Interviewer: The target is ferrous iron transport protein A, from unclassified Gammaproteobacteria: MDQALNLNHPETGFHGLISHIGGGKALQKKLMSLGLRKGQEILVLHQRHGGVVVSSNGSRVALGSSIAANVFLRPTPAQDTDTLT

The starting nanobody, numbered sequentially along its chain, is: QVQLVESGGGLVQAGGSLRLSCAASGIISSIQFIGWYRQAPGKERELVAGIVIEDGGTYYADSVKGRFTISRDNAKNTVYLQMNSLKPEDTAVYYCAAVVYRGSFRTYWGQGTQVTVSS

Modelled complex:
Amino acid sequence: MDQALNLNHPETGFHGLISHIGGGKALQKKLMSLGLRKGQEILVLHQRHGGVVVSSNGSRVALGSSIAANVFLRPTPAQDTDTLT
Amino acid sequence: QVQLVESGGGLVQAGGSLRLSCAASGIISSIQFIGWYRQAPGKERELVAGIVIEDGGTYYADSVKGRFTISRDNAKNTVYLQMNSLKPEDTAVYYCAAVVYRGSFRTYWGQGTQVTVSS
């Protein structure tokens, strides 16, 4: 398990849980207002040269790479749905 | 619930072409991403190509760029993978997967289709 993975690293199609958010309280509050907080699930839609676009609660959020570096992830099992068994 | 059915796999000589199809049915309005993944014997499953449903943006792994093309027919709810200039290292089981959001993200997988490229 790679706990150092931040939002700049996963490829398109990855979904996982936010494990924690670094930076100061102001950044954490800003990200929370966008739906990005510990325990929230996100899907990576695009990795762009200067940032990343994710889906959070079904809404798109675009983050610059410096902010995205403060959003840390752990993967969820991609194959663990009841409909596959 | 989303159901995915792959087709189009088979045996082909190096340099040849195949077209894979992934037909989606069920509650498809919540699909946000469809990807083609492959798994060769002894290797981990890897994303080969994908398409973001809302904006049509595509993704390709470096190993297939310029050779594979993903496309979607919205009227048929079908995603295609055109595979040209096939190489023996493209041999794998190819899976279609859909990432769906309904309160949480879930991935639905097809059963897979074998692609074998002989030298």

Designer: Every structure and binding outcome here is computed, not measured.

Interviewer: Would ordering V99T with Y108F give me a better binder than the starting one?

Designer: No, an equivalent one is predicted, so neither is kept. In the binder's CDR3, Val99 rests against target His15 and Leu43, while the similarly shaped threonine holds only Leu43. Binder Phe108 reaches target Thr83, where tyrosine has no stable contact.

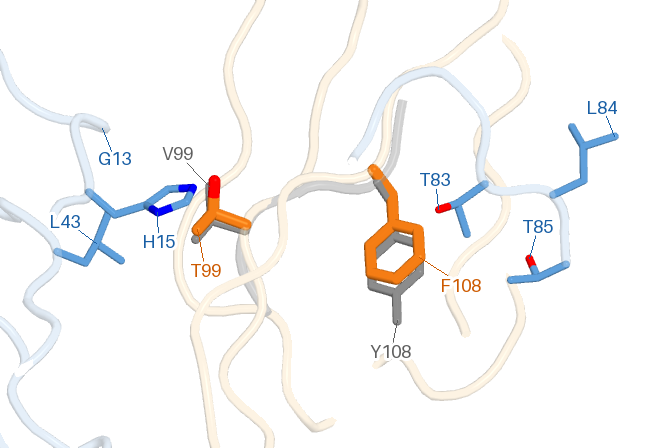
V99T and Y108F near target His15, Leu43 and Thr83, with old side chains gray, new ones orange and target residues blue. Dashes in these pictures mark polar contacts in a single prediction; the text follows the consensus of the predictions, so the two can differ.

Interviewer: Would G57Q with V99Q count as affinity-maturing?

Designer: No, predicted affinity erodes sharply, and both are dropped. Binder Gly57, in CDR2, only grazes target His46, while Val99 sits against target His15 and Leu43. The mutant has no reliable modelled pose. A long polar glutamine may fit poorly in valine's place, but either substitution could be responsible.

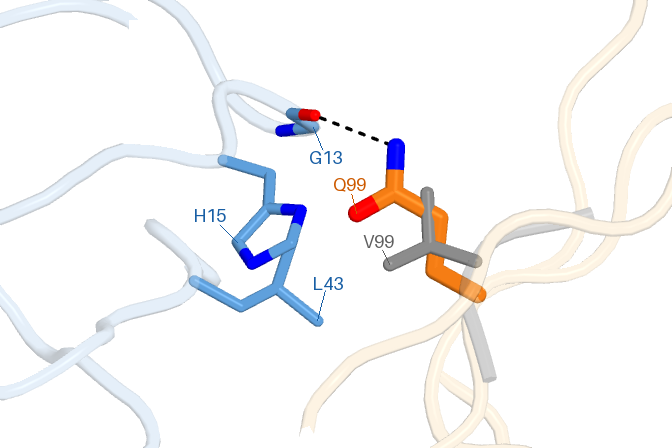
V99Q beside target Gly13, His15 and Leu43.

Interviewer: Does binding get worse or better with F33T and Y108H?

Designer: Much worse, the prediction says, so the starting design stays. The binder's CDR1 residue Phe33 lies against target Thr12 and Gly13, and the mutant cannot be placed with confidence. Since binder Tyr108 has no lasting contact, I suspect the missing Phe33 ring, though the pair isn't separated.

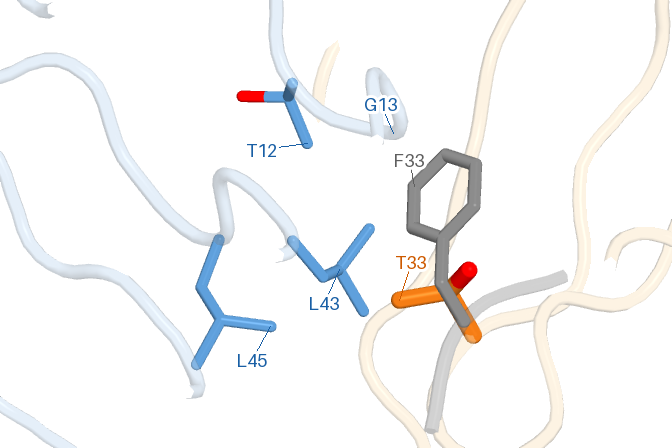
F33T laid onto the earlier design's pose, near target Thr12 and Gly13.

Interviewer: Could G57W with Y101L give the binder a tighter hold?

Designer: Yes, a tighter hold is predicted, and this becomes the working design. Binder Trp57 covers target Thr12 and His46, which glycine hardly reaches. In CDR3, Leu101 still touches target Asn57 but gives up tyrosine's hydrogen bond to it and the contact with target Gly58.

The pose also shifts. Binder Gln32 loses its hydrogen bond to target Ser55, and binder Val52 and Tyr59 loosen from target His46 and Thr12, respectively. The new aromatic surface may outweigh these losses, but neither substitution can claim the gain alone.

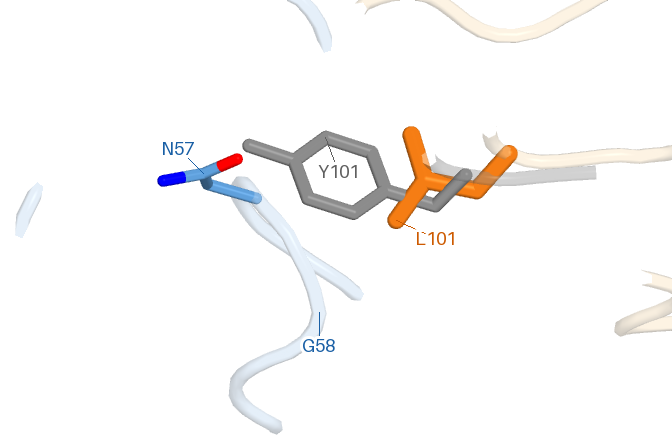
Y101L beside target Asn57 and Gly58.

Interviewer: What is the net effect of altering the working design with Q32K and W57Y?

Designer: Essentially none on predicted binding, so neither is adopted. In the binder's CDR1, Lys32 leans on target Leu43 as glutamine does. Binder Tyr57 keeps target His46 but loses Thr12, so a smaller ring seems tolerable in this pairing.

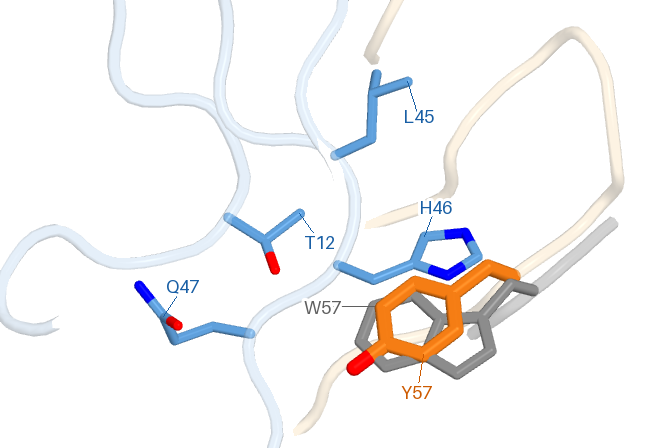
W57Y near target Thr12 and His46.

Interviewer: Would ordering S104R give me a better binder than I have now?

Designer: Yes, a better binder is predicted, and Arg104 joins the working design. Serine at this CDR3 position just brushes target Glu41, whereas arginine forms a salt bridge with target Asp80. Its length and positive charge plausibly suit these acidic surroundings.

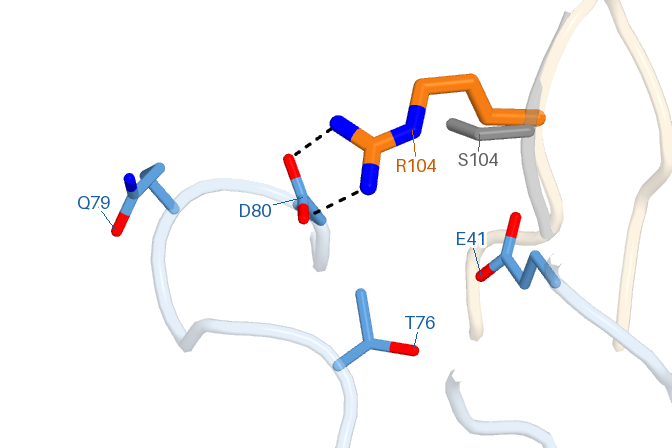
S104R near target Glu41, Gln79 and Asp80.

Interviewer: Would E54T mature affinity?

Designer: No, computed affinity stays flat, and the binder keeps Glu54. This CDR2 residue forms a salt bridge with target Arg60 in the starting design, but scarcely meets it in the working design's pose. Threonine is equally marginal, which suggests the charge is dispensable.

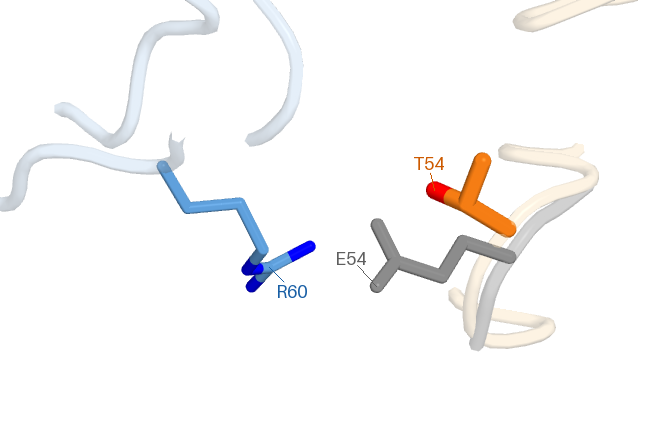
E54T beside target Arg60.

Interviewer: And with R104D, is binding worse or better?

Designer: Far worse, by prediction, so arginine stays. The substitution removes binder Arg104's salt bridge to target Asp80, and no dependable pose emerges. Aspartate would bring negative charge near target Asp80 and Glu41, so repulsion is a likely cause.

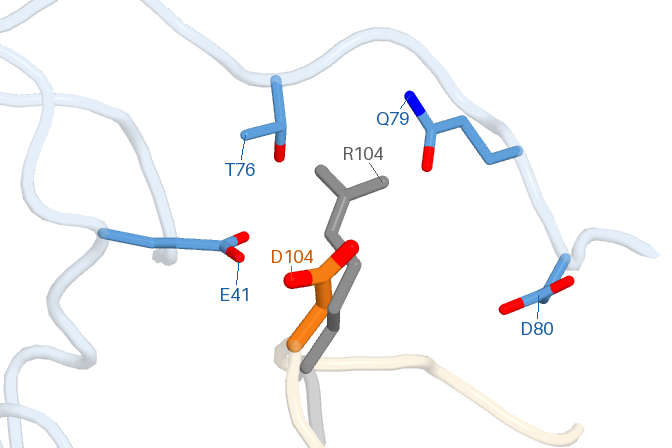
R104D near target Glu41 and Asp80.

Interviewer: Could S30R with Y59W tighten the hold?

Designer: Yes, the modelled hold is tighter, and both enter the working design. In the binder's CDR2, Trp59 settles against target Thr12, which tyrosine now only skims. Position 30, in CDR1, makes no persistent contact as serine or arginine. The larger ring is the more visible explanation, but an indirect contribution from Arg30 remains possible.

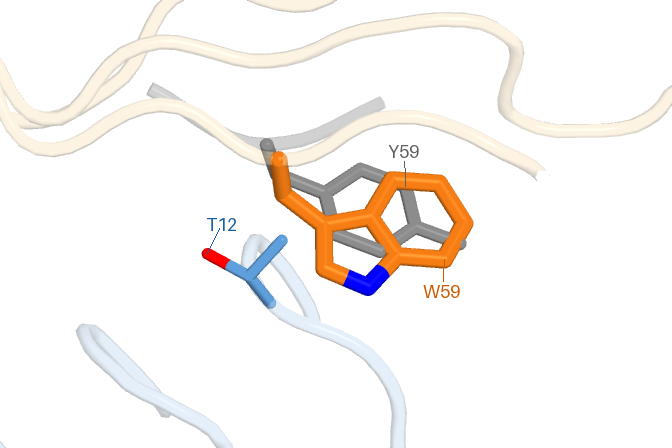
Y59W beside target Thr12.

Interviewer: What is the net effect of E54N with V99S?

Designer: A large net loss in predicted binding, with no trustworthy pose, so both are discarded. In the current working design, binder Glu54 again forms a salt bridge with target Arg60, and binder Val99 contacts target His15 and Leu43. Threonine was tolerated at each position earlier, and unlike serine it keeps valine's branched shape. That hints at a shape requirement at 99, without clearing Asn54.

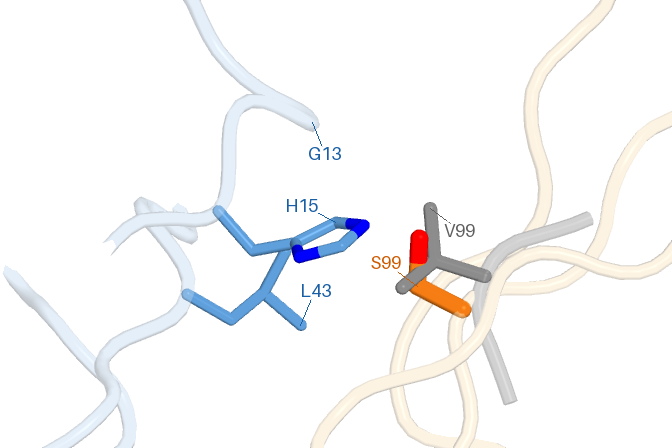
V99S beside target Gly13, His15 and Leu43.

Interviewer: Would I get a better binder by ordering F105V?

Designer: No, a much worse one is expected, and the binder keeps Phe105. This CDR3 residue nestles among target His15, Glu41, Ile42, Leu43 and Ser55, and its backbone hydrogen-bonds to Glu41. With valine, the placement becomes uncertain. Valine is hydrophobic too, but probably too small to span that patch.

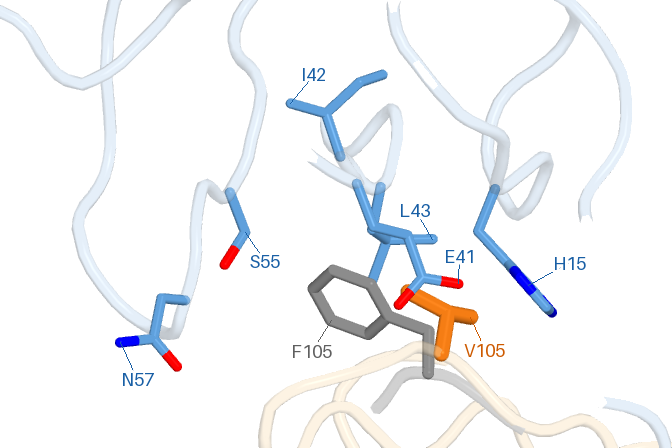
F105V laid onto the earlier design's pose, among target His15, Glu41, Ile42, Leu43 and Ser55.

Interviewer: Is Q32L an affinity-maturing substitution?

Designer: Yes, it matures predicted affinity and is carried forward. Binder Gln32 and Leu32 both lie against target Leu43, so the partner is unchanged. Leucine presumably offers a better nonpolar match than glutamine or the lysine tried earlier, and the hydrogen bond to target Ser55 had already gone.

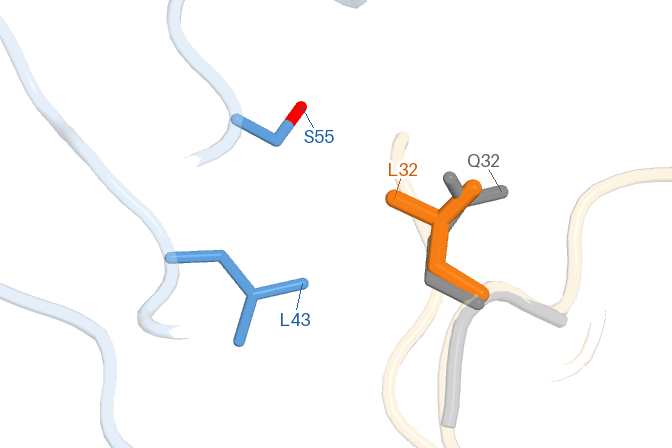
Q32L beside target Leu43 and Ser55.

Interviewer: Does binding get worse or better with R104S and T107R?

Designer: Most likely neither, going by the prediction, so the working design stands. Binder Arg104 now rests against target Gln79, and serine leaves only a faint touch on target Glu41. Nearby in CDR3, Arg107 trades threonine's hydrogen bond to target His15 for one to the target's Gly13 backbone, plus a salt bridge with Asp80. These gains and losses may cancel.

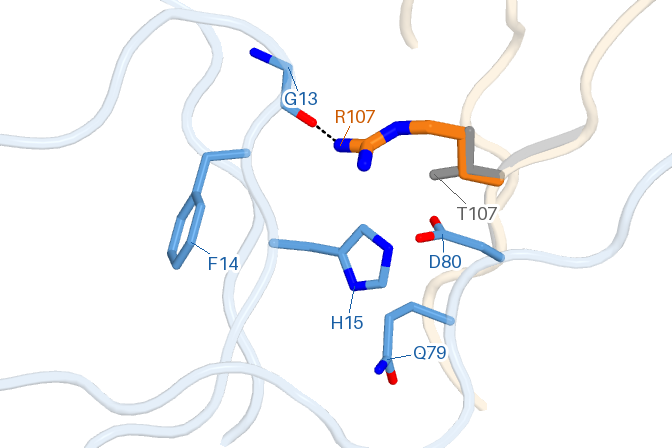
T107R near target Gly13, His15 and Asp80.

Interviewer: Could F33W give a tighter hold?

Designer: No, a far looser one is predicted, so it is rejected. Binder Phe33 fits against target Thr12 and Gly13, while the tryptophan mutant finds no convincing pose. The bigger ring may be too bulky there. Together with the earlier threonine mutant, this suggests a narrow size preference.

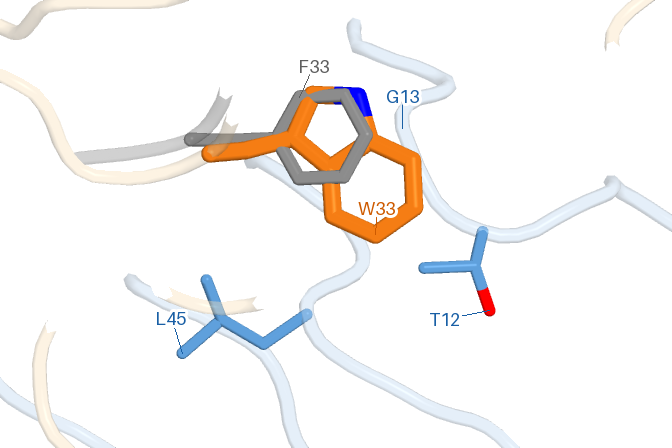
F33W near target Thr12, Gly13 and Leu45.

Interviewer: What net effect does R102S have?

Designer: No net effect is predicted, and the binder keeps Arg102. Although this position is in CDR3, neither side chain engages the target consistently, so there is probably little to gain or lose.

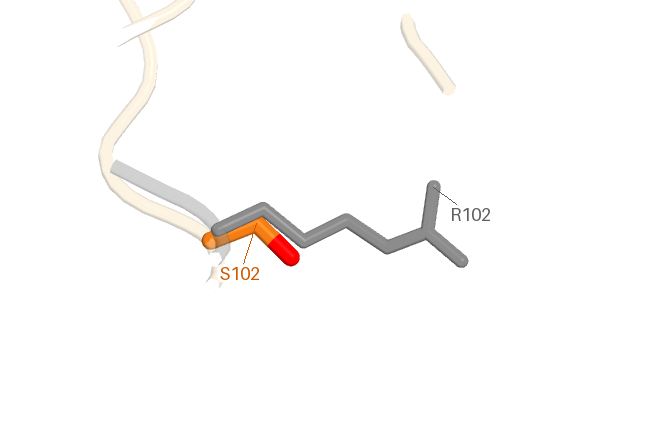
R102S, with no target residue close enough to be drawn.

Interviewer: Would ordering R104S alone give me a better binder?

Designer: No, an equivalent one by prediction, so Arg104 remains. Binder Ser104 again gives up target Gln79 and hardly reaches target Glu41. Arginine helped when it paired with target Asp80, but that bridge is absent from the present pose, which may explain why reverting costs so little. It also suggests T107R added little in the earlier pair.

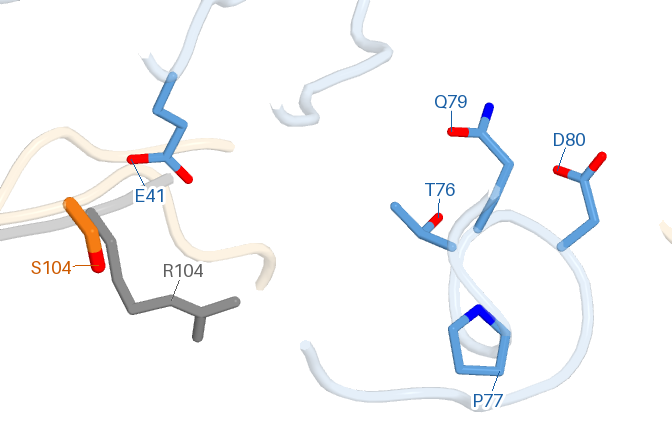
R104S near target Glu41, Gln79 and Asp80.

Interviewer: Which design is best overall?

Designer: The working design, carrying S30R, Q32L, G57W, Y59W, Y101L and S104R. It has a confidently modelled interface and is predicted to bind far better than the start.

Its sequence is: QVQLVESGGGLVQAGGSLRLSCAASGIISRILFIGWYRQAPGKERELVAGIVIEDGWTWYADSVKGRFTISRDNAKNTVYLQMNSLKPEDTAVYYCAAVVLRGRFRTYWGQGTQVTVSS

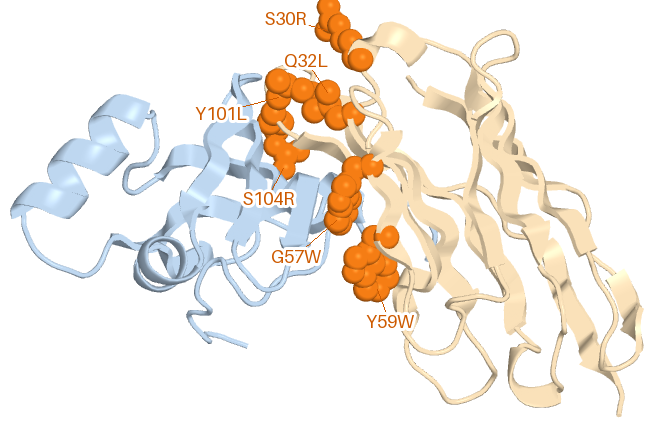
The final complex, with the target pale blue, the binder pale orange and the side chains that differ from the start as orange spheres.

Interviewer: What does this target want from a binder?

Designer: The predictions favor well-fitted nonpolar side chains around target His15 and Leu43: phenylalanine at binder 105, leucine at 32 and a small branched residue such as valine at 99. Against target Thr12 and Gly13, they favor phenylalanine at binder 33. Large aromatics at binder 57 and 59 suit the surface around target Thr12 and His46, though each arrived with a second substitution.

Polar contacts complete the modelled interface. Binder Asp55, never varied, bonds with target His46 and Arg60, and binder Thr107 with target His15. Near target Asp80, arginine at binder 104 can help, depending on the pose, while binder Glu54 and Arg102 look replaceable.

The predictions argue against negative charge at binder 104, shrinking Phe105 and enlarging Phe33. Less certainly, because those substitutions came in pairs, they also disfavor threonine at 33 and glutamine or serine at 99.